Designing a minibinder against an ATP-dependent zinc protease

The target is an ATP-dependent zinc protease from the Terrabacteria group, possibly just one domain of it.

Target sequence: MKKRRGKSRVTVGWREWVSLPELGIEAIKAKIDTGARTSSLHAFNLKRFRRDGVDMVRFDIHPIQRDSKTSVTVEAPLVGEKTVRSSSGHAQKRPVIETTIVLCGIPVKAEVTLTRRDVMGFRMLIGRKTLAGRFLVDPKRSYLGGKPPEETRKRAGRGKG

Starting binder: EDFEKRLERYNKIMDKALELYKNGKREELREYVKKNLAPQQPEPKDMEDDRIFEYFRDEAEEE

Computed backbone of the complex, before any changes:
Amino acid sequence: MKKRRGKSRVTVGWREWVSLPELGIEAIKAKIDTGARTSSLHAFNLKRFRRDGVDMVRFDIHPIQRDSKTSVTVEAPLVGEKTVRSSSGHAQKRPVIETTIVLCGIPVKAEVTLTRRDVMGFRMLIGRKTLAGRFLVDPKRSYLGGKPPEETRKRAGRGKG
Amino acid sequence: EDFEKRLERYNKIMDKALELYKNGKREELREYVKKNLAPQQPEPKDMEDDRIFEYFRDEAEEE
Repeated sequence: MKKRRGKSRVTVGWREWVSLPELGIEAIKAKIDTGARTSSLHAFNLKRFRRDGVDMVRFDIHPIQRDSKTSVTVEAPLVGEKTVRSSSGHAQKRPVIETTIVLCGIPVKAEVTLTRRDVMGFRMLIGRKTLAGRFLVDPKRSYLGGKPPEETRKRAGRGKG
Repeated sequence: EDFEKRLERYNKIMDKALELYKNGKREELREYVKKNLAPQQPEPKDMEDDRIFEYFRDEAEEE
């Protein structure tokens, strides 16, 4: 018997280390971006496929800070597409995956748009849809969920066959 | 391709900023950040005084 009217929201900074356990990523740096509705992840080499009747996408990410040489290939359920307009006004459809984001110890199942544009220093942005109802943002603080050990931050996550 | 070149440029900017931080060059760090990093990351652009130093203290600990 529980009431979900608890008021304790977790405070996060404007940037946090998160994990993406279903993708095998123990640590990736994310910007908390309240200007964005949905979360996004900078991804490369996208390939769509089906597994056991489920639409899937396979893609590469660069989870290690300041490094473009180490990449990790991951897979996730493809749950839709999002129309994104470029600065020139052209609409593009971007894949949307569903995955769990662990932010400051809280697992949140979230839709994440796979983007071709990065925000320097951040391969992942956390949007309002992921934050709503559970998190408050302190724009003056960083890494309130803690920093992972150096070896974890420099590990490319473990690909699974 | 474009990502790798953008990251290389960013890494050079960060290397210089971290050097200024480690050498205690507070005013030079602030000016360098305002000129070279602010167009890409609004939080450093809007930071003044000790907040810029705290930002790079945190970045230096990740190195």

All structures and changes in binding described here come from computation, not from measurement.

What do the binder mutations L7Q, Q40L and Y55F do together? Leu7, in helix 1, rests against the target's Arg66, Asp67 and Ser68. Gln40, in helix 2, touches target Met120, and Tyr55, in helix 4, lies on target Trp14 and Arg15.

Result: The variant ranks about the same, and the starting design remains the baseline. Gln7 gives up Asp67 but hydrogen-bonds to target Arg123, Leu40 stays on Met120, and Phe55 keeps only Arg15. Gains and losses may cancel.

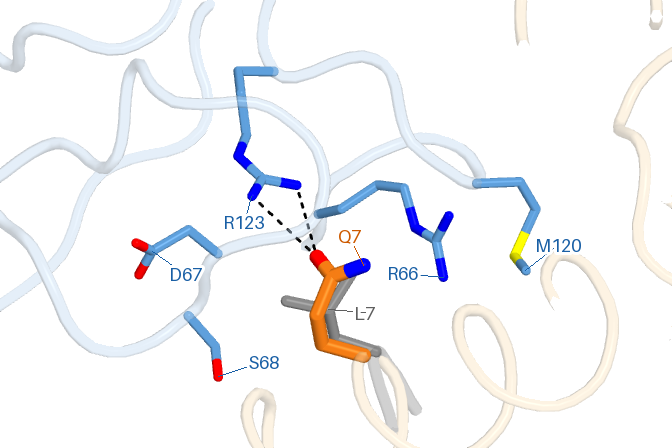
L7Q near target Arg66, Ser68 and Arg123, with the old side chain in gray, the new one in orange and target residues in blue. These views use one predicted model apiece and draw its polar contacts as dashes; the text follows the consensus of the predictions, so the two can differ.

How does helix 4 respond to Y55K and E59A? Tyr55 covers the target's Trp14 and Arg15, while Glu59 forms salt bridges with target Arg15 and Lys29.

Result: This step ranks far worse, with no reliable binding pose. The mutations add a positive charge and remove a negative one beside a basic patch, which probably makes the surfaces a poor match.

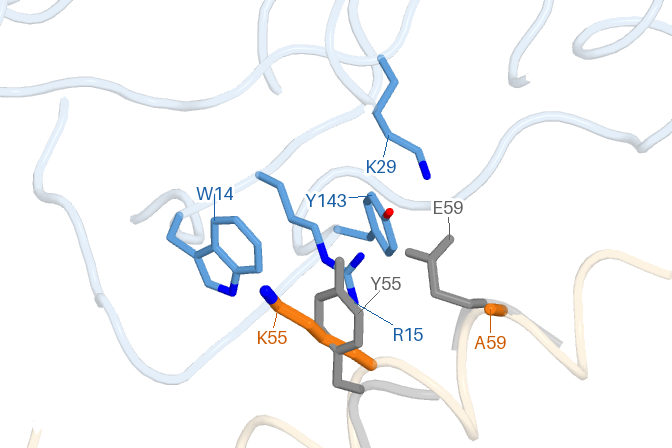
E59A and Y55K laid onto the earlier pose, near target Trp14, Arg15, Lys29 and Tyr143.

What if Y55K is paired with E63Q? Besides replacing the ring that lies on target Trp14 and Arg15, this neutralizes the binder's terminal Glu63, which pairs with target Arg66.

Result: Affinity is expected to fall, and the binder's placement is again uncertain. Lys55 is common to both variants and is a plausible culprit so close to Arg15, though each also loses an acid.

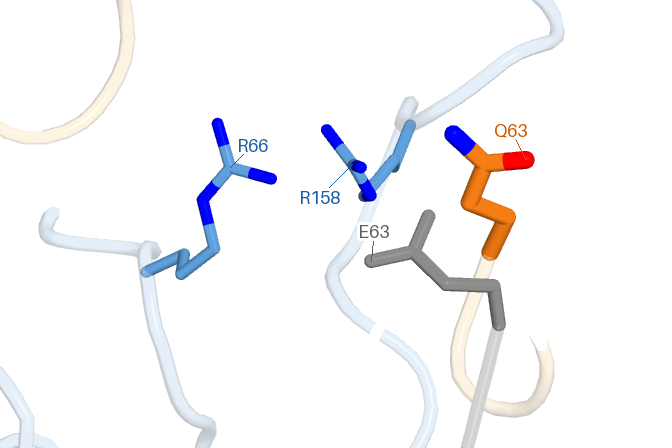
E63Q with target Arg66 and Arg158.

What happens with D15E and L18F in helix 1? Asp15 makes a salt bridge with the target's Arg66, which Leu18 only grazes.

Result: The pair ranks far worse and yields no dependable pose. Glutamate keeps the charge, so its longer reach or the bulk of Phe18 may be the problem.

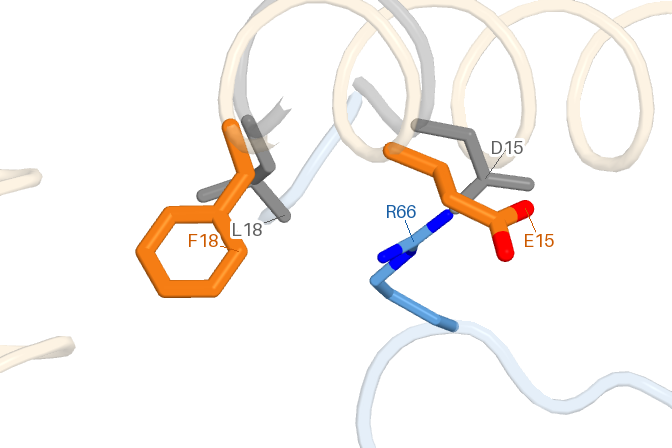
L18F and D15E laid onto the earlier pose beside target Arg66.

How do L7Q and Q40L fare alongside E43D? Leu7 sits on the target's Arg66 to Ser68 loop and Gln40 on its Met120. Glu43, in helix 3, touches target Trp14 and pairs with target Lys31.

Result: The design ranks better, and all three mutations enter the baseline. Gln7 hydrogen-bonds to Arg123, while Leu40 and Asp43 only brush their partners. Binder Asp46 takes over the Lys31 salt bridge, and binder Pro42 and Glu4 settle on target Val119 and Ser68. Much of this also appears in the first step, so the difference presumably lies in shortening residue 43, keeping Tyr55, or both.

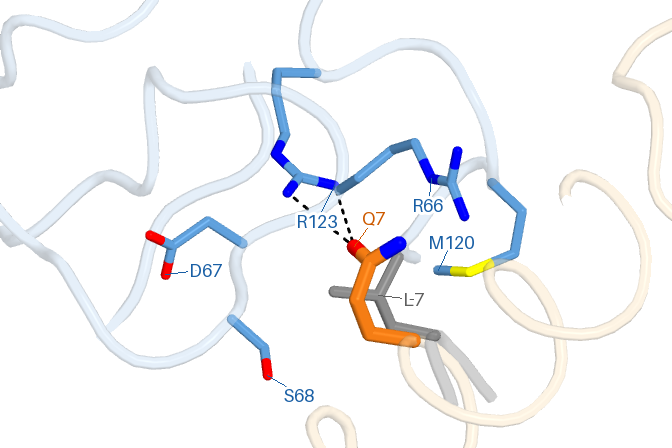
L7Q with target Arg66, Asp67, Ser68, Met120 and Arg123.

What is the effect of Y10L, R51F and Y55G? In helix 1, Tyr10 leans on the target's Met120 and Gly121. In helix 4, Arg51 hydrogen-bonds to the backbone of target Pro139, and Tyr55 covers target Trp14 and Arg15.

Result: A large drop in affinity is predicted, with no trustworthy pose. Removing both tyrosine rings probably strips packing from separate patches, and glycine may also loosen the helix.

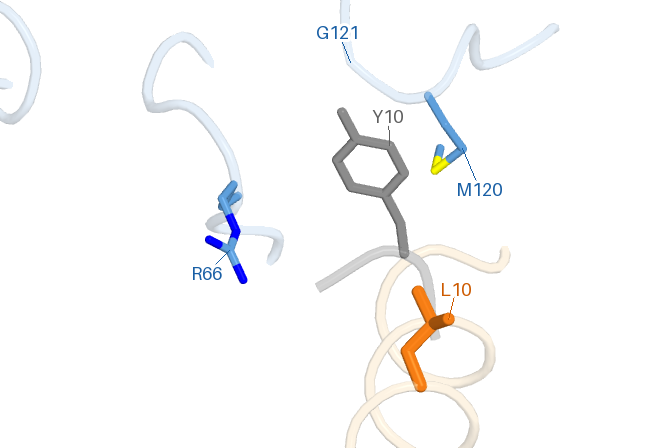
Y10L laid onto the earlier pose, near target Arg66, Met120 and Gly121.

What comes of Y10I, D46E and E59W? Tyr10 contacts target Met120 and Gly121, and Asp46, in helix 3, meets target Trp14 and Lys31. Glu59 pairs with target Arg15 and Lys29 and hydrogen-bonds to target Tyr143.

Result: This combination ranks far worse and cannot be placed with confidence. Tryptophan cannot replace the salt bridges of Glu59, and isoleucine lacks the flat face of Tyr10. Either loss could contribute.

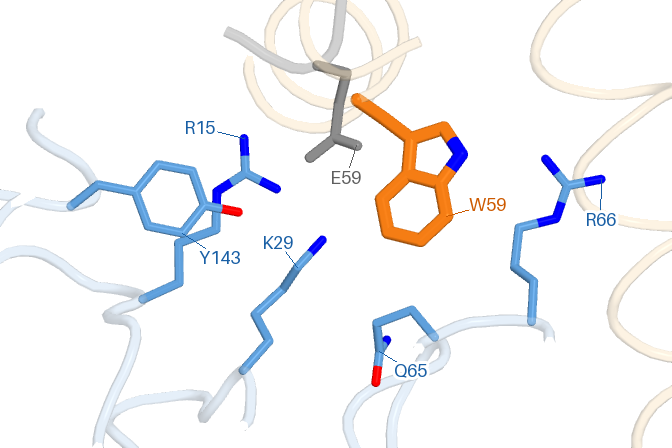
E59W near target Arg15, Lys29, Arg66 and Tyr143.

How do Q7R and R51I affect the design? Gln7 lies against the target's Arg66 and Ser68 and hydrogen-bonds to its Arg123. Arg51 bonds to the backbone of target Pro139.

Result: Binding is expected to weaken sharply, and no clear pose emerges. Arg7 would sit between target arginines, where repulsion is likely, and Ile51 has no side-chain donor for the backbone bond.

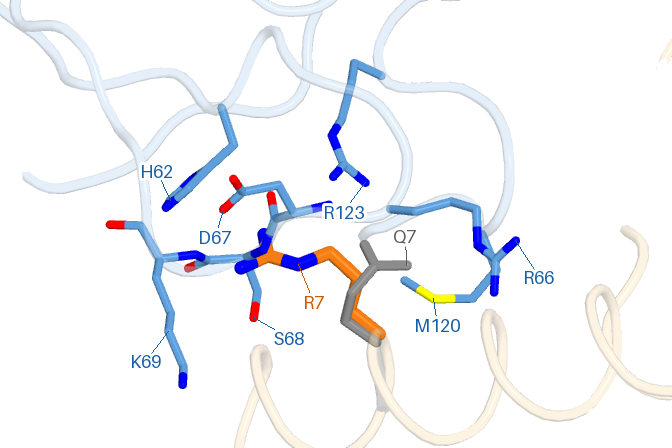
Q7R laid onto the earlier pose, near target Arg66, Ser68, Lys69 and Arg123.

What about N11Y with Q41W? Asn11, in helix 1, hydrogen-bonds to both the side chain and the backbone of the target's Arg66. Gln41, in a binder loop, skims target Met120 and Phe122.

Result: The variant ranks far worse, without a convincing pose. A small amide can fit close against a loop backbone, and tyrosine probably cannot reproduce that geometry. The bulky Trp41 may add to the trouble.

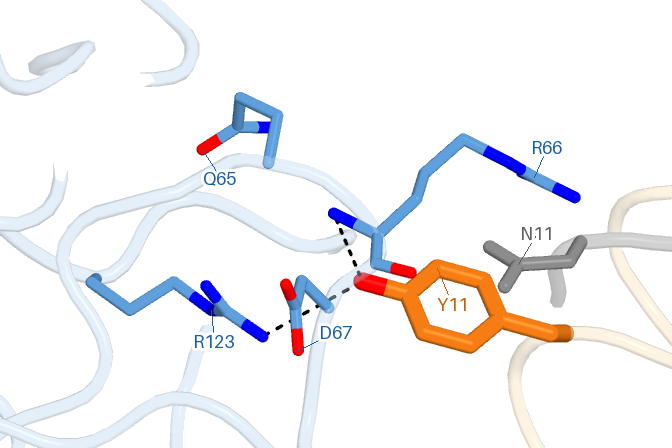
N11Y with target Gln65, Arg66, Asp67 and Arg123.

Where do F3A and D15N lead? Phe3, in helix 1, nestles among the target's His42, Phe44, His62, Ser68, Asp118 and Met120. Asp15 pairs with target Arg66.

Result: These mutations are expected to reduce affinity greatly, and the pose becomes unreliable. Alanine would leave the ring's niche largely empty, while asparagine removes the charge facing Arg66.

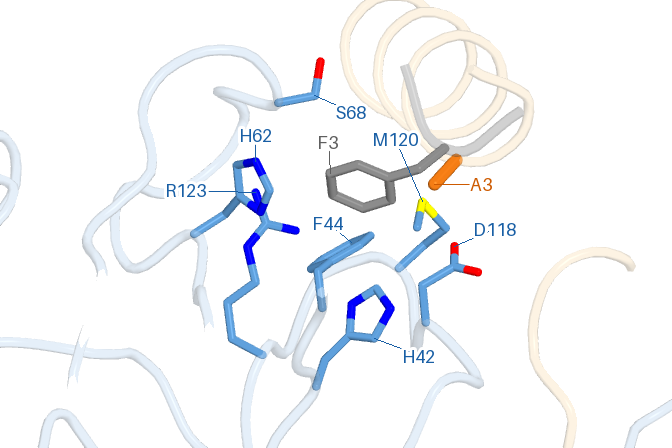
F3A laid onto the earlier pose, among target His42, Phe44, His62, Ser68, Asp118 and Met120.

What changes with Q7L and Y55W? Gln7 touches target Arg66 and Ser68 and bonds to target Arg123, and Tyr55 spans target Trp14 and Arg15.

Result: The step ranks worse. Leu7 regains Asp67 but cannot bond to Arg123, and Trp55 keeps Trp14 while losing Arg15. Binder Phe3 also leaves target Met120, and binder Asp58 loses its hydrogen bond to target Lys147. The extra nonpolar surface apparently does not make up for these losses.

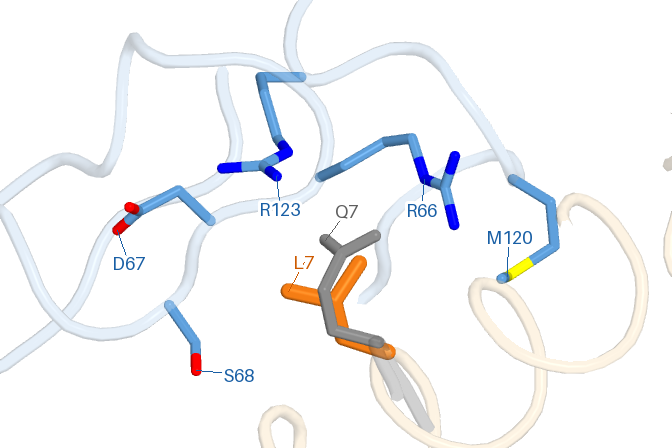
Q7L with target Arg66, Asp67, Ser68, Met120 and Arg123.

How does the binder take R6K, D15Q and E63R? Arg6, in helix 1, forms a salt bridge with the target's Asp118. Asp15 pairs with target Arg66, and Glu63 now makes only a glancing contact there.

Result: It ranks far worse, and its position on the target is unresolved. Losing two acids near Arg66 while adding an arginine probably works against this basic loop. Lys6 may also hold Asp118 less well.

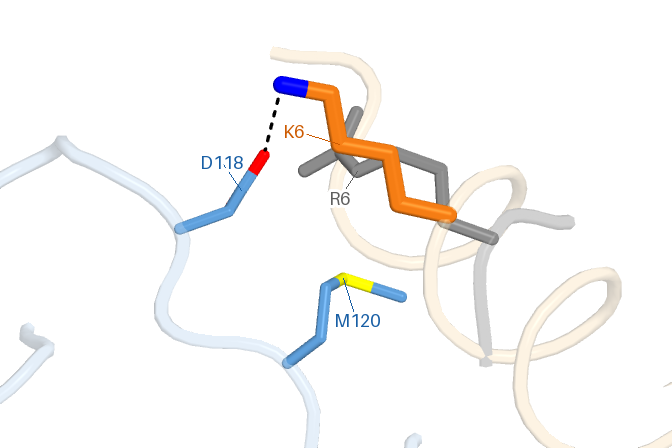
R6K with target Asp118 and Met120.

What follows from M47F and D58H? Met47, in a binder loop, has no lasting contact with the target. Asp58, in helix 4, pairs with target Arg15 and makes a backbone hydrogen bond with target Lys147.

Result: Affinity is expected to rise substantially, and both mutations join the baseline. His58 lies against target Ser142, Tyr143 and Lys147, hydrogen-bonding to the lysine. Binder Glu54 now bonds to target Trp14 and Ser142 and touches target Arg141. A compact polar ring seems to seat helix 4 better than the acid does, although Phe47, still without a steady contact, could help indirectly.

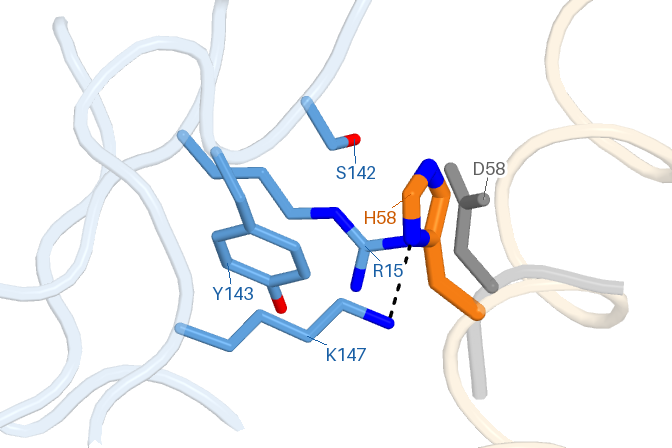
D58H with target Arg15, Ser142, Tyr143 and Lys147.

What do P44F and K45E do in helix 3? Neither Pro44 nor Lys45 touches the target consistently.

Result: The variant ranks better and becomes the baseline. The new side chains also stay clear of the target, so the effect looks indirect. Binder Leu40 gains a backbone-to-backbone hydrogen bond with target Met120, and binder Gln41 settles against Met120 and Gly121. Meanwhile the binder's Phe3, Tyr10 and Asp46 let go of Asp118, Gly121 and Lys31, respectively. Replacing the proline may reshape this segment, and added negative charge may suit the basic target.

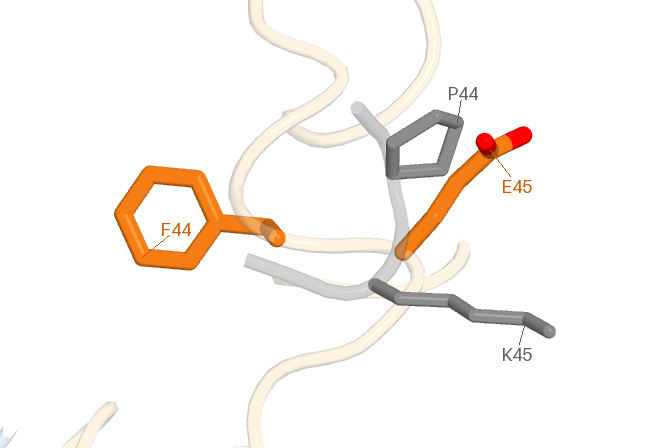
P44F and K45E, with the old binder laid onto the new pose and no target residue close enough to draw.

How do F3Y and D43E compare with the baseline? Phe3 rests among the target's His42, His62, Ser68 and Met120, and Asp43 now forms a salt bridge with target Lys31.

Result: Predicted affinity is essentially unchanged, so the baseline stays. Tyr3 trades His62 for a hydrogen bond to target Arg123, while Glu43 keeps Lys31 and reaches target Phe122. Both mutations preserve the side chain's basic character, which may be why they are tolerated together.

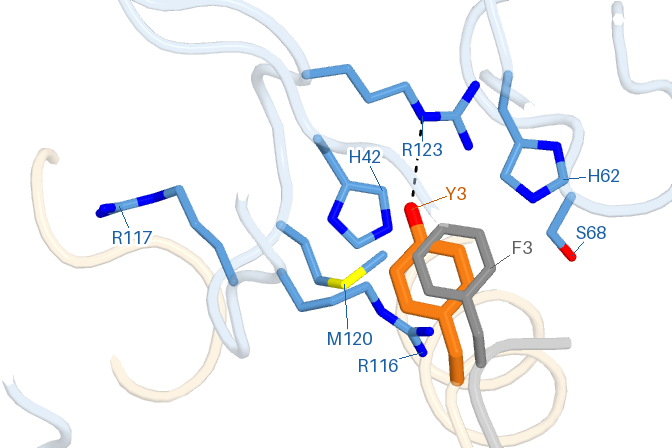
F3Y near target His42, His62, Ser68, Met120 and Arg123.

What is the outcome of P42V with H58Y? Pro42, in helix 3, sits on the target's Val119. His58 contacts target Ser142, Tyr143 and Lys147.

Result: This pair ranks far worse. Val42 drifts off Val119, and the neighboring Leu40 and Gln41 lose their hold on target Met120 and Gly121. Tyr58 bonds to the Ser142 backbone but loses Lys147. Binder Asp46 returns to target Trp14 and Lys31, evidently without compensating. Proline may set the shape of this stretch, and tyrosine may be too long at position 58.

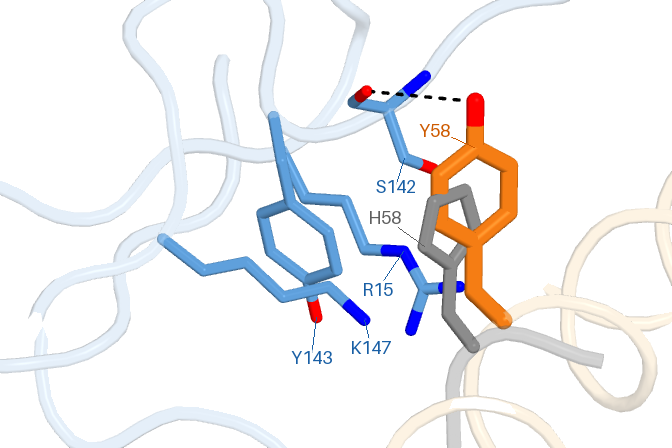
H58Y with target Arg15, Ser142, Tyr143 and Lys147.

What do Q7L, D43E and Y55F add up to? Gln7 touches target Arg66, Ser68 and Met120 and bonds to target Arg123. Asp43 pairs with target Lys31, and Tyr55 lies on target Trp14 and Arg15.

Result: The mutations are expected to reduce affinity. Glu43 and Phe55 keep their predecessors' contacts, but Leu7 again exchanges the Arg123 bond for contact with Asp67. Binder residues 40 to 42 also lose contacts with target Val119 and Met120. The repeated pattern suggests a preference for Gln7, though it is never tested alone.

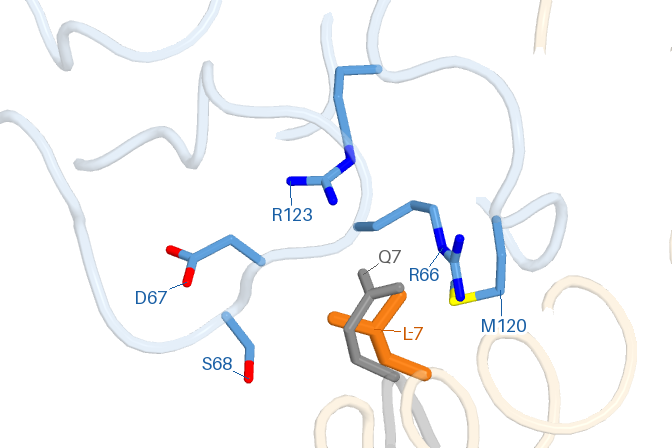
Q7L near target Arg66, Asp67, Ser68, Met120 and Arg123.

How does the design respond to D15P and R51Q? Asp15 holds its salt bridge with target Arg66, while Arg51 now just grazes target Trp14 and Pro139.

Result: It ranks worse. Pro15 and Gln51 make only faint contact, with Arg66 and Pro139 respectively. Binder Met14 meets Arg66 and binder Phe3 gains contacts, but binder Arg6 and Gln41 lose packing. The missing salt bridge and a proline within helix 1 are likely causes.

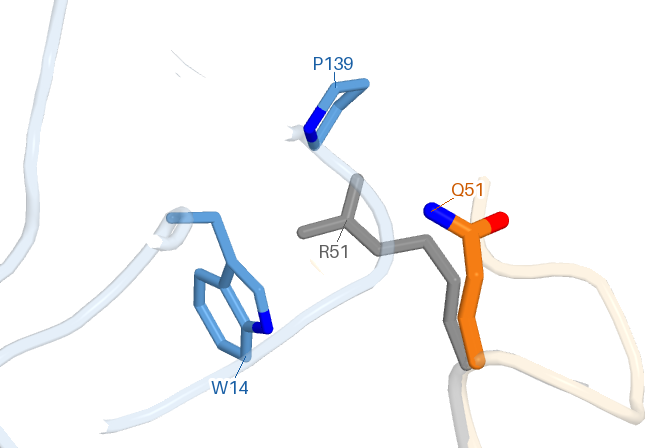
R51Q with target Trp14 and Pro139.

The best design overall carries L7Q, Q40L, E43D, P44F, K45E, M47F and D58H. It ranks far better than the start, and its interface is predicted with confidence.

Final binder: EDFEKRQERYNKIMDKALELYKNGKREELREYVKKNLAPLQPDFEDFEDDRIFEYFRHEAEEE

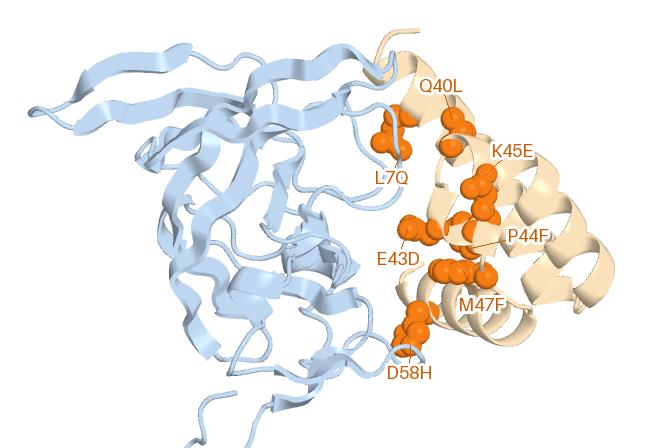
The final complex, with the target in pale blue, the binder in pale orange and side chains that differ from the start as orange spheres.

What does this target want from a binder? Since the mutations come in groups, single-position preferences are inferences. Along helix 1, the predictions favor an aromatic ring at position 3 against target His42, Ser68 and Met120, with Arg6 beside target Asp118 and Tyr10 on Met120. Facing target Arg66 and Arg123, they favor the amides of Gln7 and Asn11 and the short acid Asp15.

In the binder's middle, they favor a backbone that brings Leu40, Gln41 and Pro42 against target Val119 to Gly121, with an acid at 43 for target Lys31. Phe44 and Glu45 seem to help from outside the interface, and Phe47 reaches target Trp14 in the final model.

Along helix 4, the predictions favor Tyr55 over target Trp14 and Arg15, and His58 against target Ser142, Tyr143 and Lys147. Around these, binder Asp50, Glu54, Glu59, Glu61 and Glu62 pair with the target's basic Lys140, Arg15, Lys29 and Lys147. The predictions disfavor positive charges at binder positions 7, 55 and 63, replacing Asp15, Pro42 or Glu59, bulky groups at 11, and removing the rings at 3, 10 or 55.